Reading a Nanobody's Interface with an Archaeal Nucleotidyltransferase Domain

One lysine stands out at this site. It sits on a helix of the target, its positive charge set among greasy isoleucines, so a binder has to satisfy both characters at once. The target is a polymerase nucleotidyl transferase domain-containing protein from Archaea, and the binder is a nanobody. Structures and outcomes alike are computed here, not measured: the effects on binding are plausible, but they remain predictions.

Target sequence: MEKRIRSSGRCFKLTDIHFKKPLTSDPIKDIIKELKSGLEKKYGSQLKSILLFGSYARGEETEDSDIDIAVILEDFDHACTEIERTGDIVSSLSLKFDTLISLVPIKEKDWLERKTTLISNIKRDGVVG
Starting nanobody: QVQLVESGGGLVQAGGSLRLSCAASGRTFEIRLMGWFRQAPGKEREFVAAINWYGTITYYADSVKGRFTISRDNAKNTVYLQMNSLKPEDTAVYYCAAALEVYLDYYDEKHYAYWGQGTQVTVSS

The predicted pose of the binder on its target:
Amino acid sequence: MEKRIRSSGRCFKLTDIHFKKPLTSDPIKDIIKELKSGLEKKYGSQLKSILLFGSYARGEETEDSDIDIAVILEDFDHACTEIERTGDIVSSLSLKFDTLISLVPIKEKDWLERKTTLISNIKRDGVVG
Amino acid sequence: QVQLVESGGGLVQAGGSLRLSCAASGRTFEIRLMGWFRQAPGKEREFVAAINWYGTITYYADSVKGRFTISRDNAKNTVYLQMNSLKPEDTAVYYCAAALEVYLDYYDEKHYAYWGQGTQVTVSS
Repeated sequence: MEKRIRSSGRCFKLTDIHFKKPLTSDPIKDIIKELKSGLEKKYGSQLKSILLFGSYARGEETEDSDIDIAVILEDFDHACTEIERTGDIVSSLSLKFDTLISLVPIKEKDWLERKTTLISNIKRDGVVG
Repeated sequence: QVQLVESGGGLVQAGGSLRLSCAASGRTFEIRLMGWFRQAPGKEREFVAAINWYGTITYYADSVKGRFTISRDNAKNTVYLQMNSLKPEDTAVYYCAAALEVYLDYYDEKHYAYWGQGTQVTVSS
């Protein structure tokens, strides 16, 4: 059954409902390590950091929770373009670990200088990958 | 700088309980993770438990799960380790530690920037 989470700013569409137990910490570490490796190959020096945030970082995940990853990039024009550009990596890992992974690109300047709710929450709860 | 002061160590019989406290002072607003490590005689220092700034995520070594509980008091910048069902194997010097970031390998002592002096816990059989 498809579950559609409506978000105009995410450029992401979900087609499945997950009935699985949340991942344990060991699989999450593997996912983060592999994700970081793939992103390093794609972005090189433009990749500044990745952080786990959201329910998995807070220990509040449910079977419906995405693994939320902030991706700090030197710069970019449109977040949707970066999400599409990384879609192959995300899809491969999501299939391999039977989970949903959601990437949120953030410009390094914004990460260092802005205090949006999202950035503040990630700085508060995030786990550096 | 951050200073960490442990208290609450001592001698206790096997099966008993003990509560350790770690009070943080100084630039505590920079702390993101506080934890406990222990070192038994002749052994390497090992991770015991940790708790994040907001108290929403706790971590435990497998050897203490179900017996130890870590908690925090925001108002006092203090972290507690409640140790129940104590065993002679729990005998060690317990160290409080603080990290400025939370890493996936939170159990690795290299990530902890500040350390207390340690408090002795002795569990008699």

Numbering runs sequentially along each chain. The lysine is K29 of the target, with I28 and I32 on the same helix. Around it lie L52, the stretch A57 to G59, and the chain's end from K123 to G129. In the starting nanobody, Y107 hydrogen-bonds to K29, L104 packs against I32, V127 and G129, V102 and Y103 meet the tail, and Y54 and I57 cover R124 and the A57 to G59 stretch. Each mutant below is compared with the incumbent, the best design so far, which at first is this one.

T56D with L104F would impair recognition of the target. True? True; recognition is predicted to be greatly impaired. In the incumbent, T56 in CDR2 only grazes the target's R58 and E60, while L104 in CDR3 packs on I32, V127 and G129. The mutant's modelled placement is too uncertain to read new contacts from, so the contacts cannot explain the loss or divide the blame. The incumbent stays.

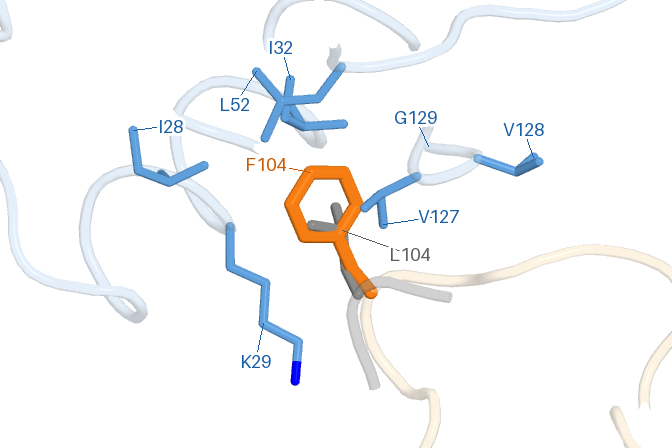
Close-up of the change L104F, with the old side chain in gray, the new one in orange and target residues I28, K29, I32, L52, V127, V128 and G129 in blue. Here and below, any dashes link polar atoms that lie close in one sampled model; the text goes by what most predictions agree on, which may be fewer bonds.

If G55V and H111Y were the only differences from the incumbent, would binding remain the same? No, it is predicted to increase. G55 in CDR2 has no side chain to offer; V55 packs on the target's R58. Position 111 in CDR3 has no steady contact before or after. The whole pose also shifts, and the binder's R32 now packs on D125 while its side chain hydrogen-bonds to the backbone of K123 and G126. Added nonpolar surface at 55 may help, though the two changes are not separated. Both are carried forward.

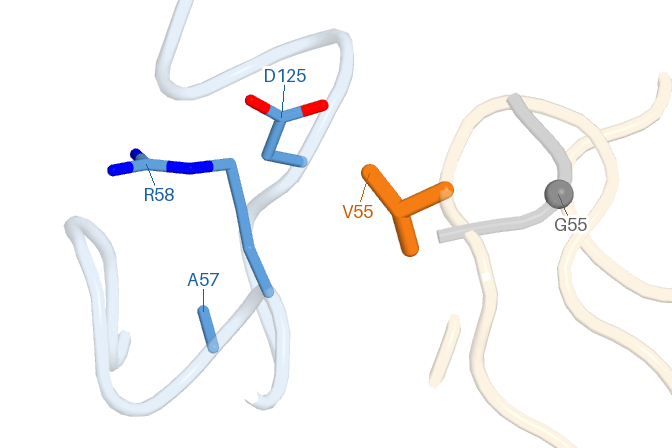
Close-up of the change G55V, with target residues A57, R58 and D125.

Is complex formation with the target favoured or disfavoured by F29D, N52R and L104F together? Favoured, and by a large predicted margin. Position 29 in CDR1 touches nothing steadily either way. N52 in CDR2 made no steady contact, but the side chain of R52 hydrogen-bonds to the backbone of A57 and D125. F104 spreads over I28, K29, I32, L52, V127, V128 and G129, more than L104 covered. R32 gives up some contacts but keeps its bond to K123's backbone. A plausible reason is that the larger aromatic ring suits this greasy pocket, but R52 arrived alongside it. All three changes join the incumbent, in which D105 also forms a salt bridge with K29.

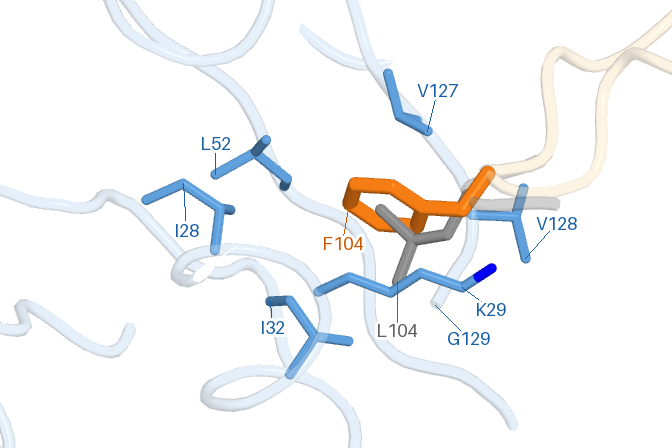
Close-up of the change L104F, with target residues I28, K29, I32, L52, V127, V128 and G129.

R32G, R52L and Y54K would leave recognition of the target intact. True? Not true; recognition is predicted to be greatly impaired. In the incumbent, the side chains of R32 and R52 hydrogen-bond to the target's backbone, and Y54 packs on R124. No reliable pose emerges for the mutant. Glycine and leucine cannot make those side-chain bonds, which may contribute, but the three changes cannot be told apart. The incumbent is kept.

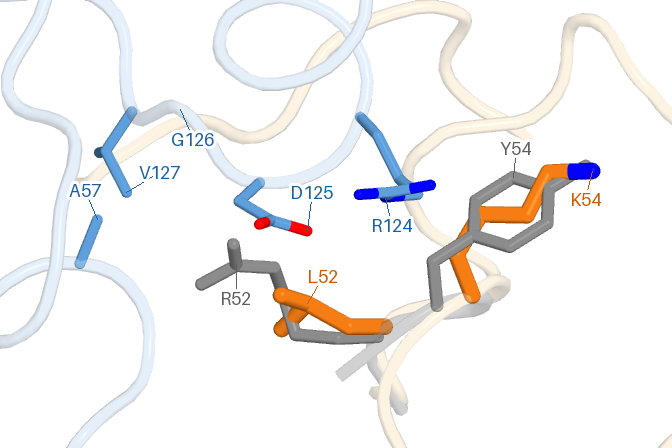
Close-up of the changes R52L and Y54K, laid onto the earlier design's pose, with target residues A57, R124, D125, G126 and V127.

If R32W, V55W and D105Y were the only differences from the incumbent, would binding remain the same? No, it is predicted to decrease sharply. R32 serves K123 and R124, V55 packs on R58 and D125, and D105 pairs its negative charge with K29. The model offers no dependable view of the replacements. Tyrosine carries no charge to answer the lysine, one possible factor among three. The incumbent stands.

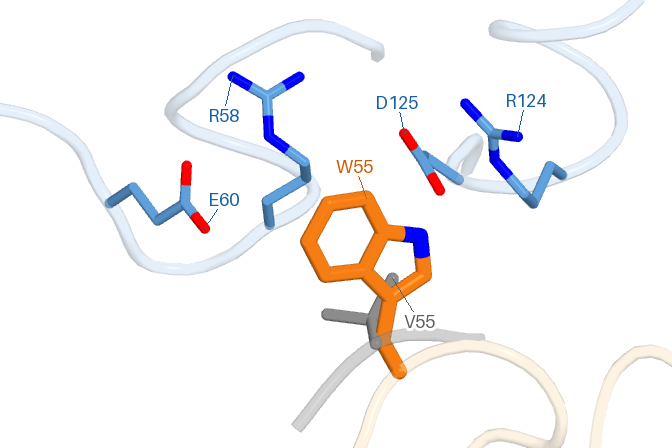
Close-up of the change V55W, laid onto the earlier design's pose, with target residues R58, E60, R124 and D125.

Is complex formation favoured or disfavoured by I57A, F104W and D105E? Disfavoured, strongly so by prediction. I57 packed on R58, but A57 holds nothing steadily. W104 keeps I28, K29, L52 and V127 yet loses I32, V128 and G129. E105 has the same charge as D105 but no lasting contact with K29. The interface thins at three places together, which may be why the mutant suffers; no single change can be blamed. The incumbent remains.

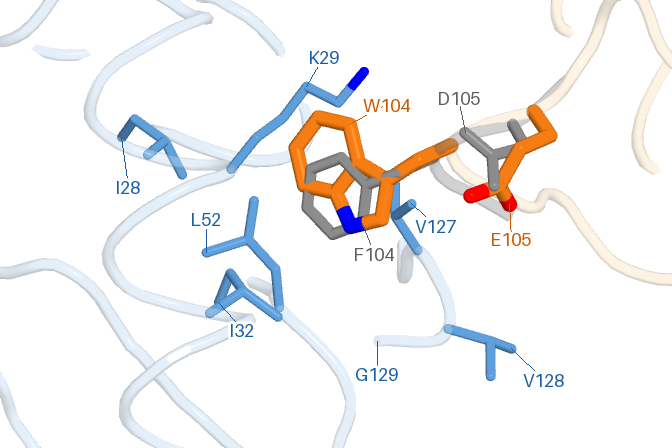
Close-up of the changes F104W and D105E, with target residues I28, K29, I32, L52, V127, V128 and G129.

Y103L with F104T would impair recognition of the target. True? True; a large impairment is predicted. L103 still packs on V128, as Y103 did. T104 packs only on I32, with a backbone-to-backbone hydrogen bond to V128, where F104 covered seven residues. R32 also loses its packing on R124, while Y107 gains a hydrogen bond to K29. Threonine is smaller and more polar than phenylalanine, a likely handicap here, though the pair was tested together. The incumbent holds its place.

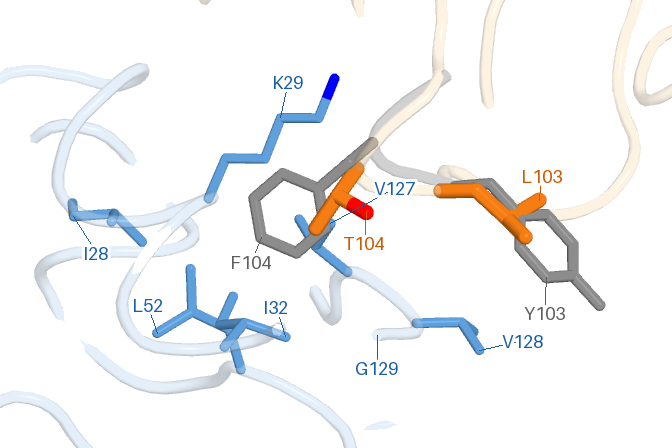
Close-up of the changes Y103L and F104T, with target residues I28, K29, I32, L52, V127, V128 and G129.

If R32Q, Y54R and F104L were the only differences from the incumbent, would binding remain the same? No, a large decrease is predicted. Q32 has only fleeting contact with K123 and R124. R54 still packs on R124, as Y54 did. L104 retreats to I32, V127 and G129, plus a backbone pairing with V128. The pose shifts and V55 leaves D125. The smaller side chain at 104 may cost greasy contact, but its share of the loss is unknown. The incumbent is unchanged.

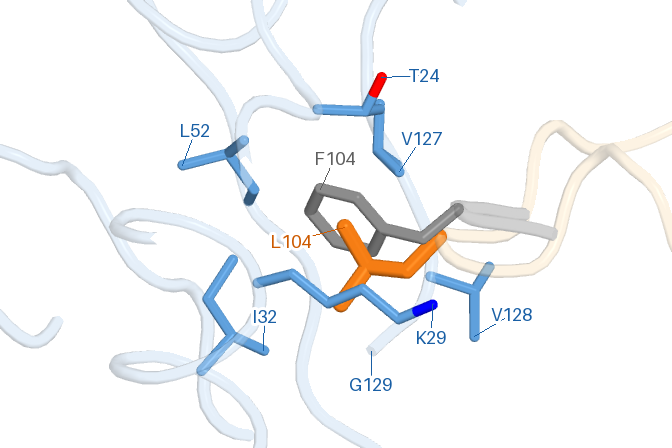
Close-up of the change F104L, with target residues T24, K29, I32, L52, V127, V128 and G129.

Is complex formation favoured or disfavoured by R52N and Y54K? Disfavoured, by a wide predicted margin. N52 loses both of R52's bonds to the backbone of A57 and D125. K54 still packs on R124. R32 gains bonds to the backbone of R124 and G126, while V55 drops D125. Asparagine is polar but shorter than arginine, so it may fail to reach; the lysine beside a like-charged R124 could also matter. Neither change is kept.

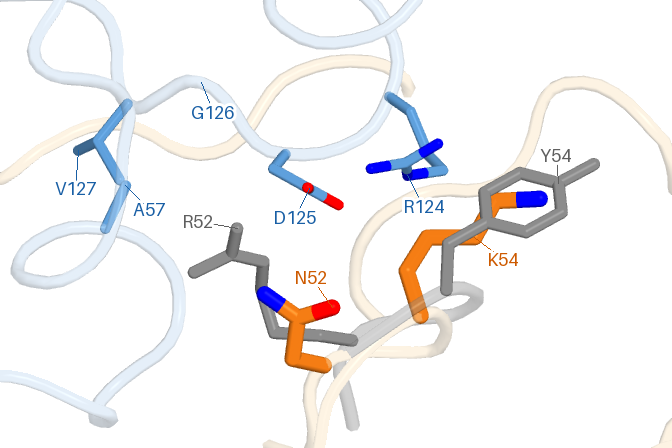
Close-up of the changes R52N and Y54K, with target residues A57, R124, D125, G126 and V127.

R52L and I57Q would leave recognition of the target steady. True? Not true; recognition is predicted to fall greatly. R52 bonds to the target's backbone and I57 packs on R58, but the mutant's own contacts cannot be modelled with confidence. The swap removes a hydrogen-bonding side chain at 52 and a greasy one at 57, which may be a poor trade at both. The incumbent stays.

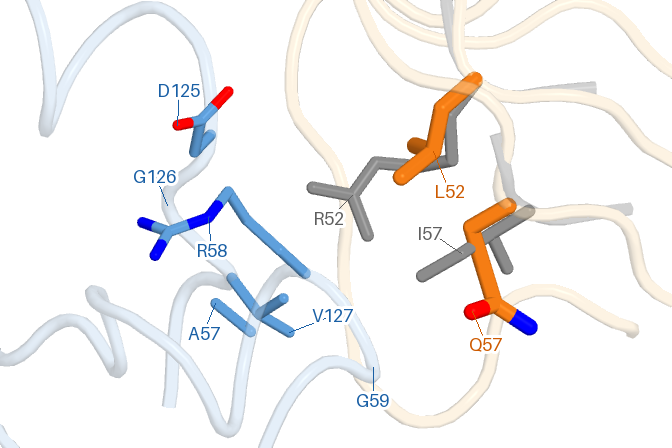
Close-up of the changes R52L and I57Q, with target residues A57, R58, G59, D125, G126 and V127.

If R32N, I57L and D105N were the only differences from the incumbent, would binding remain the same? No, it is predicted to decrease plainly. L57 packs on R58 and also G59, so contact there is not lost. N32 only brushes K123 and R124, and N105 has only a glancing touch on K29. Asparagine is uncharged and cannot form D105's salt bridge, a possible reason that the other changes keep uncertain. The incumbent remains.

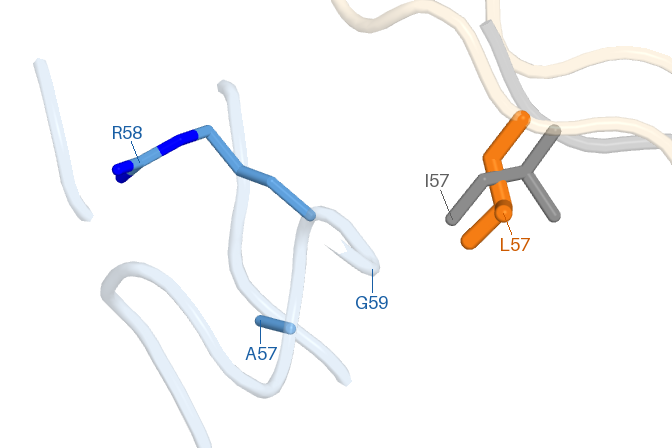
Close-up of the change I57L, with target residues A57, R58 and G59.

Is complex formation favoured or disfavoured by R52K, V55I and E101D? Disfavoured, with a large predicted loss. I55 still packs on R58 and D125, and D101 still packs on V128. K52 keeps its bond to A57's backbone but not the one to D125's. That missing bond is the only contact lost, so it may matter, yet the size of the drop is not fully explained. The incumbent is retained.

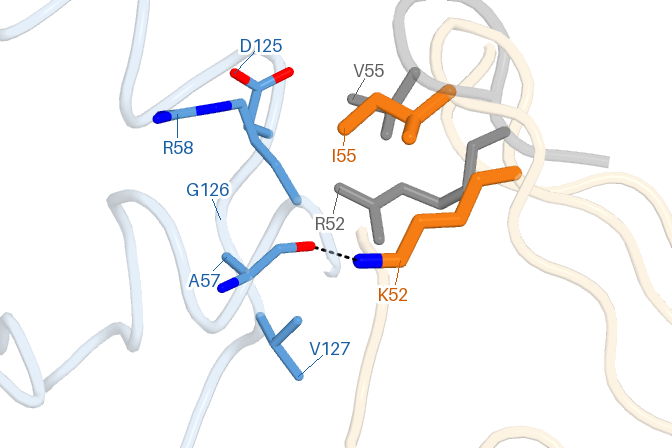
Close-up of the changes R52K and V55I, with target residues A57, R58, D125, G126 and V127.

Y54R with E101K would impair recognition of the target. True? True; recognition is predicted to be plainly impaired. Yet R54 packs on R124 just as Y54 did, and K101 packs on V128 just as E101 did. The contacts therefore do not explain the result. Charge is one possibility, since R54 sets a positive group against the target's own arginine. The incumbent carries on without either change.

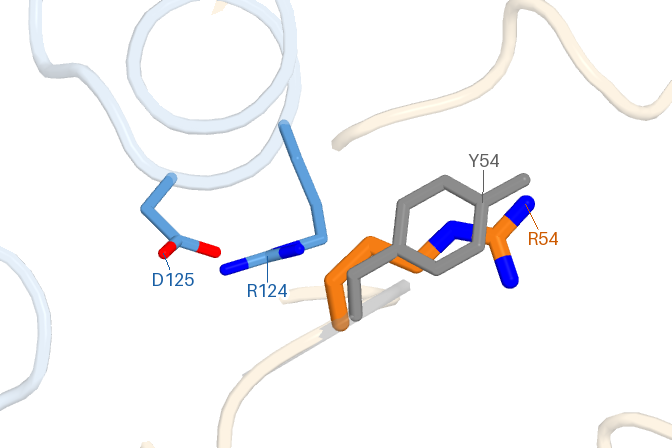
Close-up of the change Y54R, with target residues R124 and D125.

If Y54I, V55N and I57F were the only differences from the incumbent, would binding remain the same? No, it is predicted to decrease greatly. I54 still packs on R124. N55 merely skims R58 and no longer packs on D125, and F57 finds no steady partner where I57 had R58. Y107 gains a hydrogen bond to K29. The weakened packing around R58 may outweigh that gain, though three changes are mixed together. The incumbent stays.

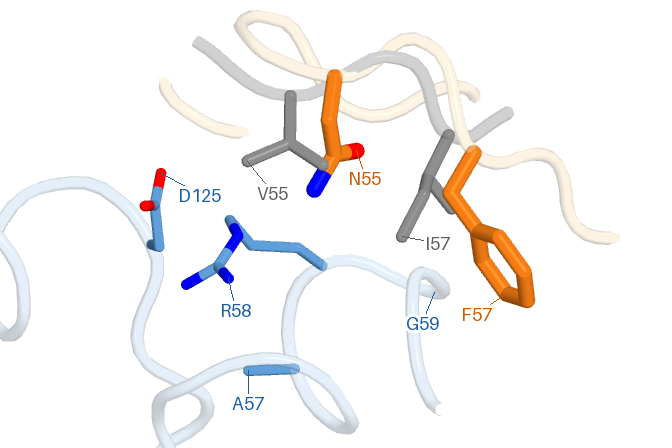
Close-up of the changes V55N and I57F, with target residues A57, R58, G59 and D125.

Is complex formation favoured or disfavoured by V102I and Y103R? Disfavoured, plainly, by prediction. Both new side chains keep the old contacts: I102 with V127 and, through its backbone, V128; R103 with V128. The losses lie elsewhere, as R52 gives up its bond to D125's backbone and V55 its packing on D125. Those losses may account for the drop, but how the changes cause them is unclear. Neither is adopted.

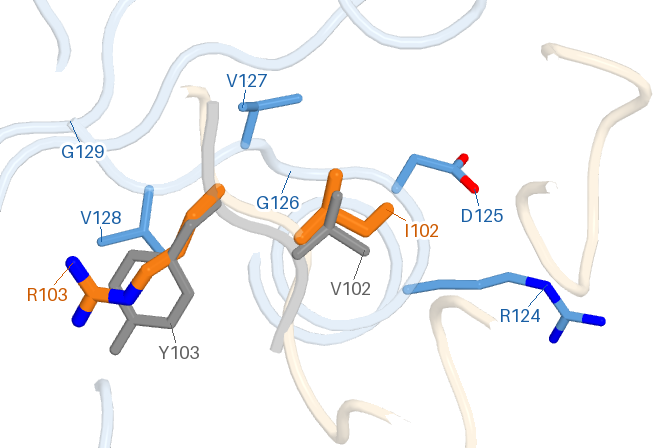
Close-up of the changes V102I and Y103R, with target residues R124, D125, G126, V127, V128 and G129.

The best design overall is therefore the starting nanobody with G55V, H111Y, F29D, N52R and L104F, predicted to bind far better than the start.

Final nanobody: QVQLVESGGGLVQAGGSLRLSCAASGRTDEIRLMGWFRQAPGKEREFVAAIRWYVTITYYADSVKGRFTISRDNAKNTVYLQMNSLKPEDTAVYYCAAALEVYFDYYDEKYYAYWGQGTQVTVSS

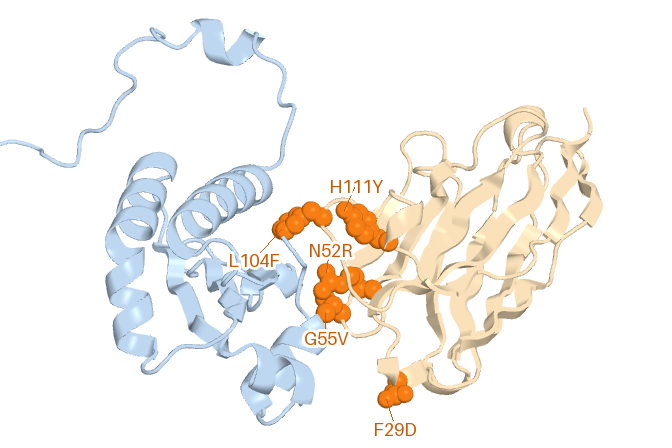
The whole final complex, with the target in pale blue, the binder in pale orange and the side chains that differ from the start as orange spheres.

What does this target want from a binder? The predictions favor a large, greasy aromatic at 104, spread between the K29 helix and the tail. Phenylalanine does this best in the final setting; leucine, threonine and tryptophan all cover less. It is no guarantee, since L104F also appears in a losing pair with T56D. Next to it, an aspartate at 105 answers K29, and glutamate, asparagine and tyrosine all sit in losing mutants.

At 52 and 32, the predictions favor arginines whose side chains bond to the target's exposed backbone; even lysine at 52 keeps only part of that. At 55 and 57, they favor the modest greasy side chains valine and isoleucine near R58, and at 54 a tyrosine against R124, where added positive charge looks risky. Along the tail, E101, V102 and Y103 are best left alone, although their substitutes keep the same direct contacts. Almost every change was tested in company, so these are preferences for whole combinations, not proven rules for single residues. F29D and H111Y touch nothing steadily, and their own worth remains open.